# Shaping a minibinder against a nucleotide pyrophosphohydrolase

The target is a nucleotide pyrophosphohydrolase from the Parcubacteria group, or possibly one domain of it. Its binding site is a helical surface where hydrophobic side chains lie among charged ones.

Target sequence: MEVEDLSKLARDIKIAYDELHREEDKEVWRAKDYAQGFIGDVGDLNKWILNYSKKPTKELHKKICHELADCMWSILVIAHELNINMEREFLINLEYLKQKYRESSKKH

The binder has 70 residues and meets this site with two helices and the loop between them.

Starting sequence: SEEESLKRQIVANIRVVFQLYAAKDAILRNHPDTDPEAMAEYEEILDQIDALFQRVVSLVLQLRAVRARQ

Predicted structure:
Amino acid sequence: MEVEDLSKLARDIKIAYDELHREEDKEVWRAKDYAQGFIGDVGDLNKWILNYSKKPTKELHKKICHELADCMWSILVIAHELNINMEREFLINLEYLKQKYRESSKKH
Amino acid sequence: SEEESLKRQIVANIRVVFQLYAAKDAILRNHPDTDPEAMAEYEEILDQIDALFQRVVSLVLQLRAVRARQ
Repeated sequence: MEVEDLSKLARDIKIAYDELHREEDKEVWRAKDYAQGFIGDVGDLNKWILNYSKKPTKELHKKICHELADCMWSILVIAHELNINMEREFLINLEYLKQKYRESSKKH
Repeated sequence: SEEESLKRQIVANIRVVFQLYAAKDAILRNHPDTDPEAMAEYEEILDQIDALFQRVVSLVLQLRAVRARQ
């Protein structure tokens, strides 16, 4: 499954989420609301990673997996809200990092 | 219609997912992460969220297939 396919799934789920908010007479979430949720997810992820580094357990690994998935969905929904092609932007950044790393390795 | 039935199922499952997220957050807010009973409940909530989310993804894929036939 491609990143673009995951982005489309995130969009479709966000559309359903908006429908629920409208049914409950609430405002739909925008990028700023998802960014606030993302900060919380990152906070939880950080807590579970720190605990895992002290004592790796299956239970902590599961919590980390869940929070990573939550973080990724938040990123994809924010990108959708701002009309950002996340796959393209990720690949552009990876190419930049590869060039930067290659130049550092060639200093000798 | 098949499309409308799928949409209703998706929304219904998302509502439960949000309720579970709220319950999960309340556990973390109200209990230290060293409380074994609270953390057991937190993990059960994570299992339920994961199962419901997988169902939502399946329903979304079914909805795409229905729309593609139209």

Nothing here was measured: every structure and outcome is a computed prediction. Each design is made from, and compared with, the best one so far, called the working design.

## The hydrophobic contacts of positions 28, 60 and 14

The first design combines L to Y at position 28, in helix 1, with V to A at position 60, in helix 2. It is expected to be a much weaker binder. Originally, binder L28 rests against target W48, and binder V60 against target L9 and D12. The variant cannot be placed reliably on the target, so its contacts are unknown, and neither edit can be blamed alone.

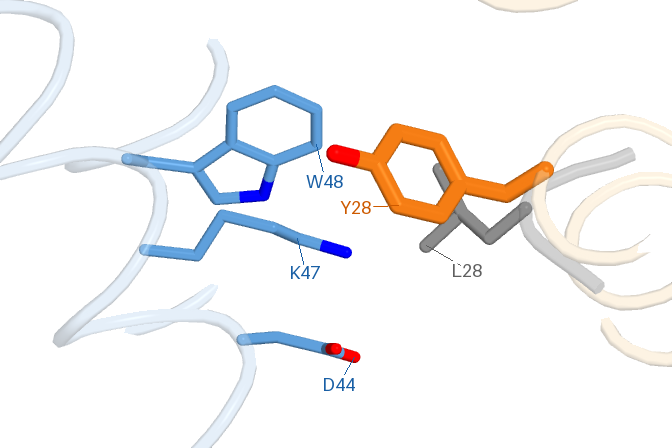
L to Y at position 28, with the old side chain gray, the new one orange, and target D44, K47 and W48 blue. The close-ups each come from a single predicted structure, whose polar contacts are dashed; the discussion ignores those that don't recur across predictions.

V to R at position 60, made alone, brings a large predicted loss. Arginine could in principle pair with target D12, but no dependable binding arrangement emerges. A long, charged side chain probably suits the spot beside target L9 less well than compact valine.

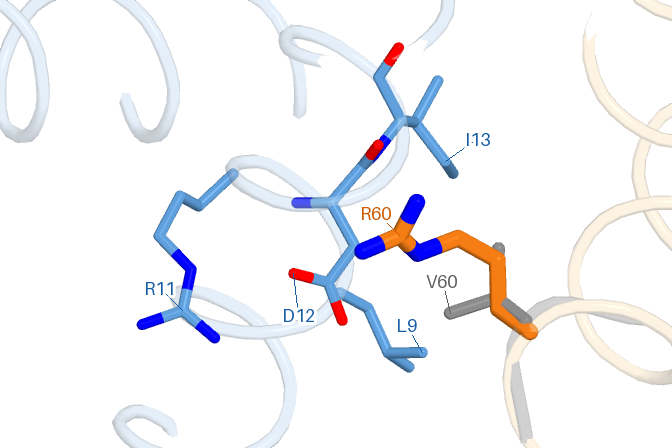
V to R at position 60, laid onto the earlier design's pose beside target L9, R11, D12 and I13.

Pairing I to D at position 14 with V to Y at position 60 is predicted to destabilize the complex severely. Binder I14, in helix 1, lies against target A16 and Y17, where burying a carboxylate could be costly. Tyrosine may also be too bulky at 60, but the variant's placement is too uncertain to tell. The starting sequence remains the working design.

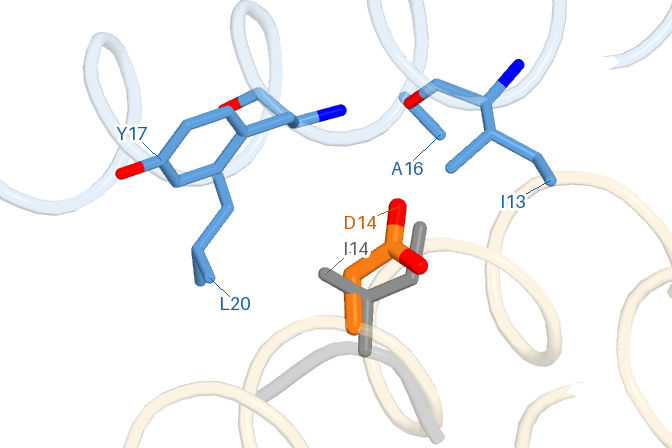
I to D at position 14, overlaid on the earlier design's pose with target I13, A16, Y17 and L20.

## The lysine patch and the surface around target Y17

E to D at position 43, in helix 2, gives a large predicted gain. Glutamate lies against target E59 and K63 and forms a salt bridge with the latter. Aspartate, one carbon shorter, keeps the bridge and leans on target K62 instead. Elsewhere, binder D33 gains contact with target K47, and binder M39 with target W48. The shorter acid may reach the lysines while avoiding the negative charge of target E59. This edit is carried forward.

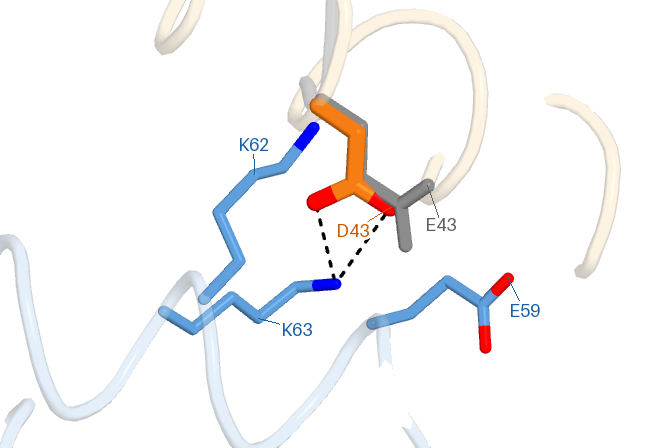
E to D at position 43, with target E59, K62 and K63.

With I to L at position 14, predicted binding is improved. Leucine retains the contacts with target A16 and Y17 and adds target I13, suggesting that branching farther from the backbone fits this hydrophobic surface better. Binder F18 also trades target L20 for W29, and binder K24 loses a salt bridge to target D44. The working design now holds L14 and D43.

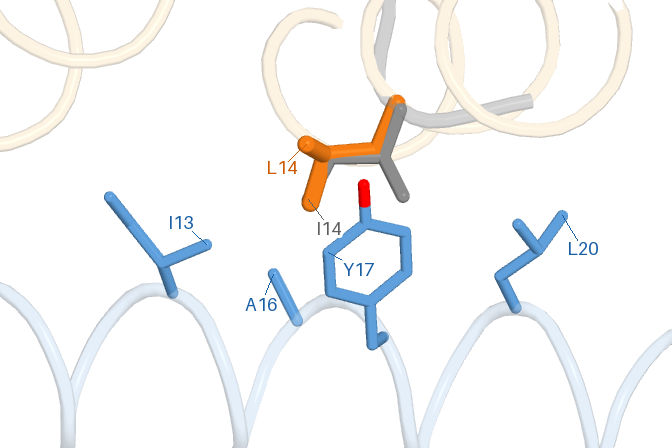
I to L at position 14, with target I13, A16, Y17 and L20.

The next design makes D to A at position 43 and is expected to be a weaker binder. Alanine gives up the salt bridge to target K63 and only grazes target K62. Binder Y21 also loses its hydrogen bond to target H66, and binder M39 its contact with target W48. Shortness alone therefore seems insufficient here, and aspartate stays.

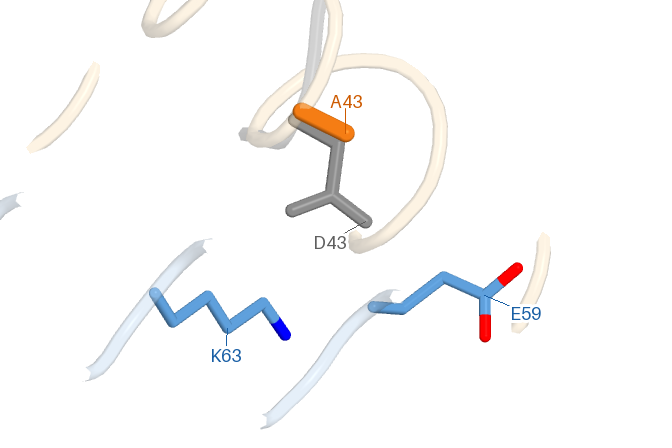
D to A at position 43, with target E59 and K63.

## Along helix 1 and the far end of helix 2

A to R at position 23 leaves predicted binding essentially unchanged. Neither side chain makes a lasting contact with the target from this spot on helix 1, which probably explains why added size and charge matter so little. The edit is not kept.

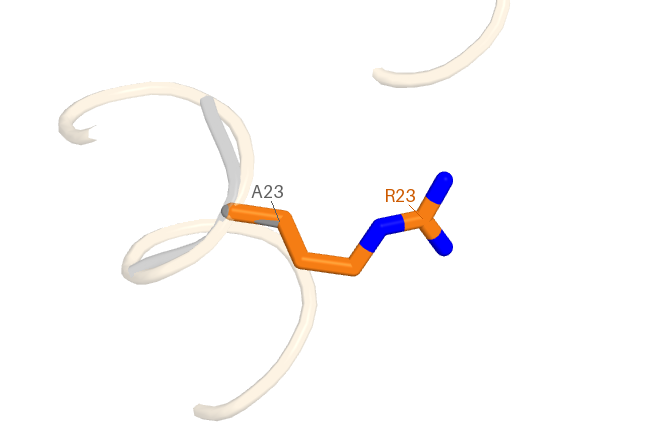
A to R at position 23, with no target residue near enough to draw.

Combining L to I at position 14 with R to P at position 64 produces a predicted loss. Isoleucine loses target I13, and binder F18 shifts back from target W29 to L20. Binder R64 forms a salt bridge to target D12 and a hydrogen bond to the backbone of target K8, whereas proline holds no steady contact and tends to disrupt helices. Isoleucine already ranks below leucine at 14, so the share due to proline is unclear.

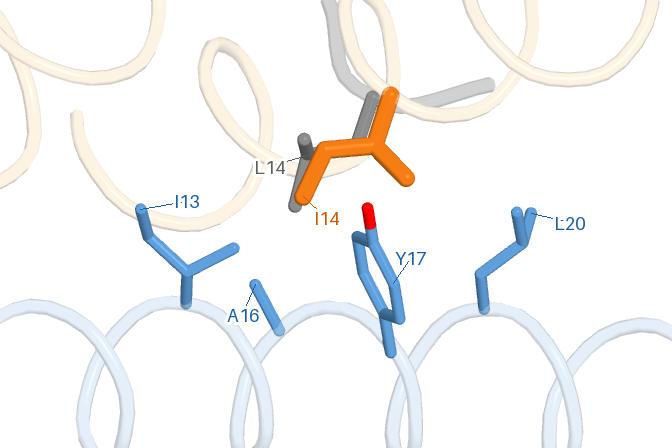
L to I at position 14, with target I13, A16, Y17 and L20.

## Packing and charge across both helices

After Y to E at position 42, in helix 2, predicted binding is sharply reduced. Tyrosine lies against target W48 and K63. Glutamate makes a salt bridge with that lysine but leaves the tryptophan, and binder F18 loses target W29. The new charge pair apparently cannot replace the packing of a broad aromatic ring.

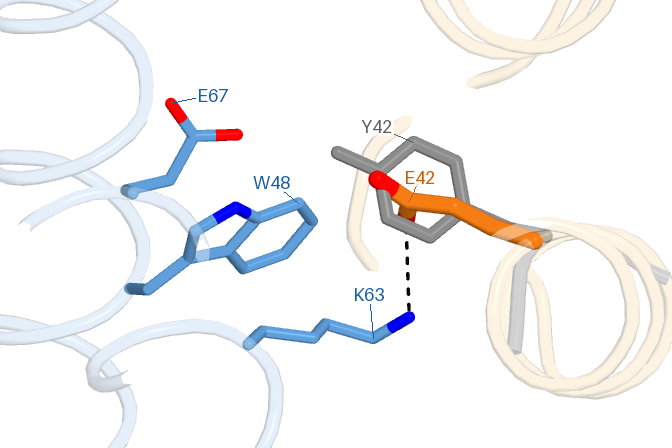
Y to E at position 42, with target W48, K63 and E67.

A design with V to Y at position 56 and V to Y at position 60 is expected to be a far weaker binder. Binder V56 sits against target I13, while its replacement merely brushes target L9 and D12. Position 60 shifts its contact from target D12 to L9. Farther away, binder F18 loses target H21 and W29, and binder Y21 its hydrogen bond to target H66. Together, the rings may be bulky enough to unseat the helices.

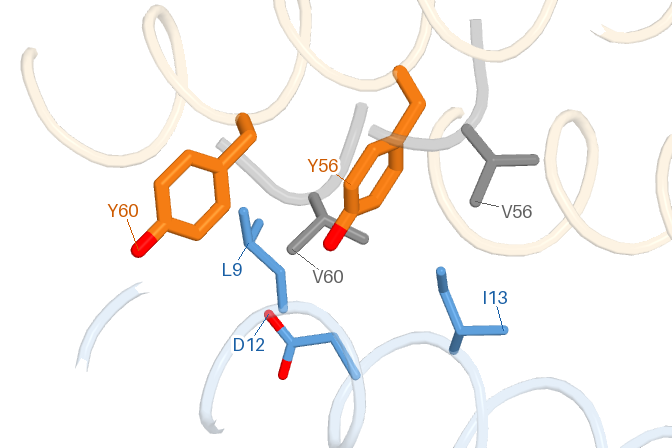
V to Y at positions 56 and 60, with target L9, D12 and I13.

R to Y at position 15, in helix 1, is predicted to destabilize the complex greatly. Both side chains touch target L20, but only arginine forms salt bridges with target E23 and E24. Binder F18 again loses target H21 and W29. This acidic patch seems to call for a positive partner.

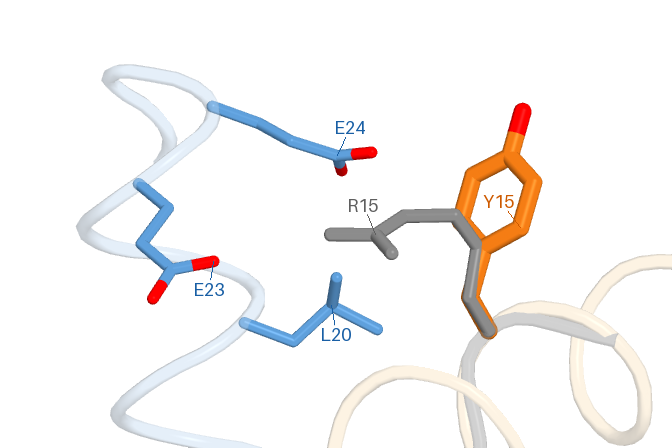
R to Y at position 15, with target L20, E23 and E24.

L to E at position 46, in helix 2, causes a large predicted loss. Leucine nestles against target K63 and H66. Glutamate still touches the histidine and adds a hydrogen bond to it, but loses the lysine and brings negative charge near target E67. Binder Y21 also loses its hydrogen bond to target H66, and binder I49 its packing there. Repulsion and disturbed packing likely outweigh the new bond, and the working design stays as it is.

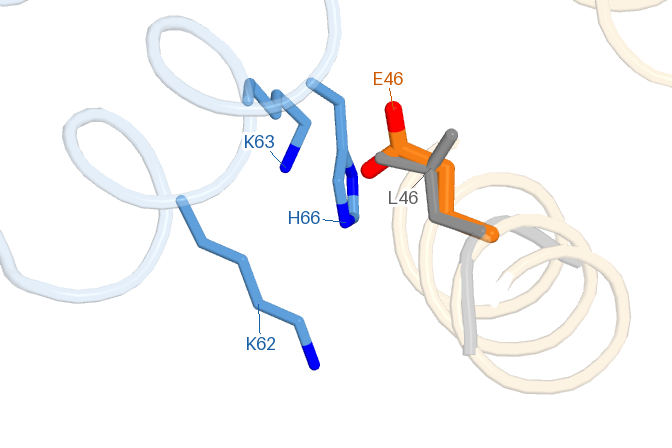
L to E at position 46, with target K62, K63 and H66.

## Around target H21, L9 and H66

Making F to E at position 18 together with R to W at position 64 is predicted to stabilize the complex. On helix 1, phenylalanine contacts target Y17, H21 and W29. Glutamate instead lies against target Y17 and L20 and hydrogen bonds to target H21, though it sits near the like charge of target E24.

On helix 2, tryptophan replaces arginine's salt bridge to target D12 with a hydrogen bond, covers target K8 and L9, and removes a positive charge from beside target R11. Binder V11 gains target A16, while binder V60 loses target D12. Either edit could account for the predicted gain, and both enter the working design.

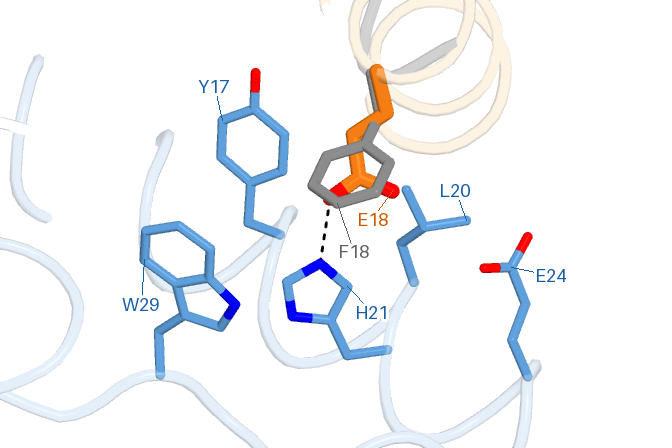
F to E at position 18, with target Y17, L20, H21, E24 and W29.

With V to I at position 60, predicted binding is about the same. Valine now touches only target L9, while isoleucine also reaches target D12 and I13. Binder V56 loses target I13, however, so the packing may simply be redistributed. A modestly larger aliphatic side chain appears tolerated, and valine is retained.

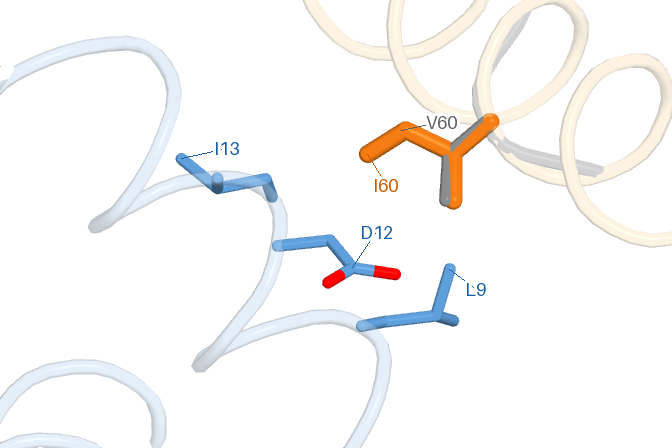
V to I at position 60, with target L9, D12 and I13.

E to W at position 18 yields no clear predicted gain or loss. Tryptophan lies against target Y17, H21 and W29, giving up glutamate's hydrogen bond and its contact with target L20 but removing the like charge near target E24. These effects may offset each other, and glutamate stays.

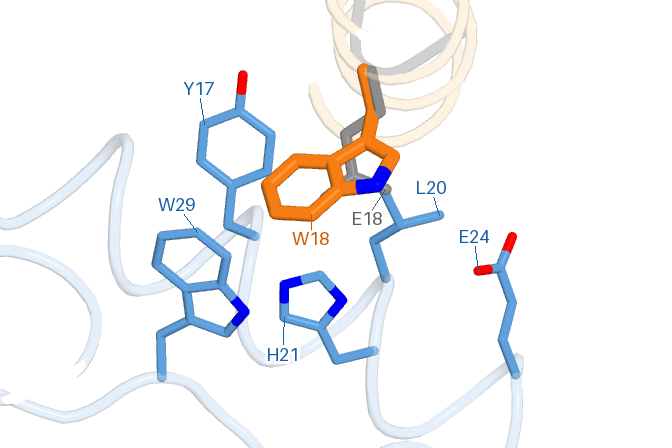
E to W at position 18, with target Y17, L20, H21, E24 and W29.

Following L to F at position 46, predicted binding is greatly reduced. Leucine contacts target K63 and H66, but phenylalanine keeps only the histidine. Binder Y21 loses its packing against target H66, and binder D43 its contact with target K62. Taken with the glutamate result, this suggests that position 46 needs leucine's shape as well as its hydrophobicity.

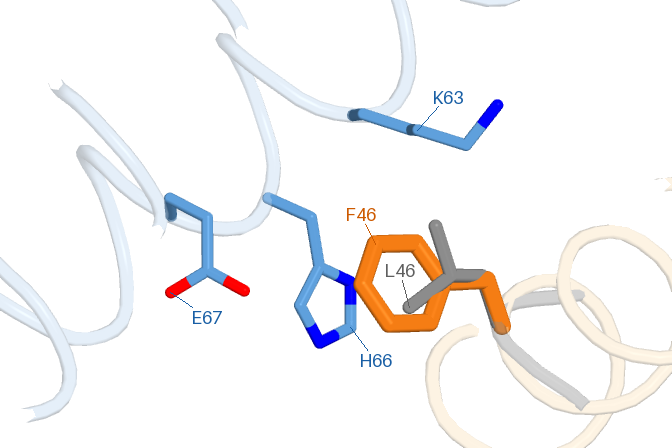
L to F at position 46, with target K63, H66 and E67.

## The whole interface

The best design overall carries I to L at position 14, F to E at position 18, E to D at position 43 and R to W at position 64. It is expected to be a much stronger binder than the start, and its interface is modelled with confidence.

Final sequence: SEEESLKRQIVANLRVVEQLYAAKDAILRNHPDTDPEAMAEYDEILDQIDALFQRVVSLVLQLWAVRARQ

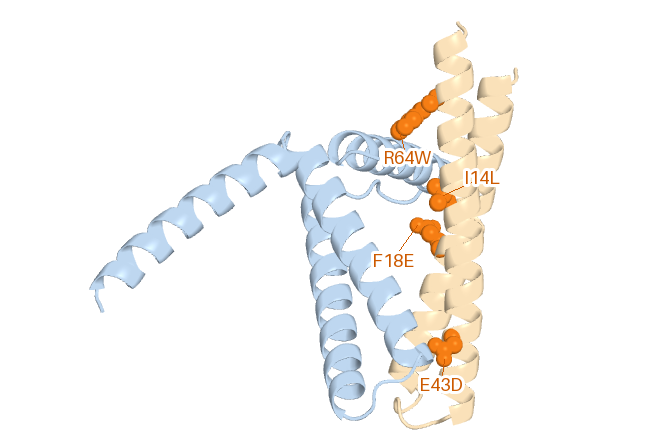
The final complex, with the target pale blue, the binder pale orange and side chains that differ from the start as orange spheres.

On binder helix 1, the predictions favor leucine at 14 against target I13, A16 and Y17, and arginine at 15 facing target E23 and E24. Position 18 accepts glutamate or tryptophan about equally, and position 23 seems to matter little.

On helix 2, they favor tyrosine at 42 against target W48, a short acid at 43 beside target K62 and K63, and leucine at 46 against target K63 and H66. Near target L9 and I13, they favor compact hydrophobic residues: valine at 56 and valine or isoleucine at 60. Tryptophan is favored at 64 alongside the edit at 18, although the evidence for both 56 and 64 comes only from paired edits.

The predictions argue against removing the charges at 15 and 43, putting acids at 42 or 46, and placing phenylalanine at 46 or arginine at 60. On this target, a new salt bridge or hydrogen bond is not expected to help if it costs the close packing at 42 or 46.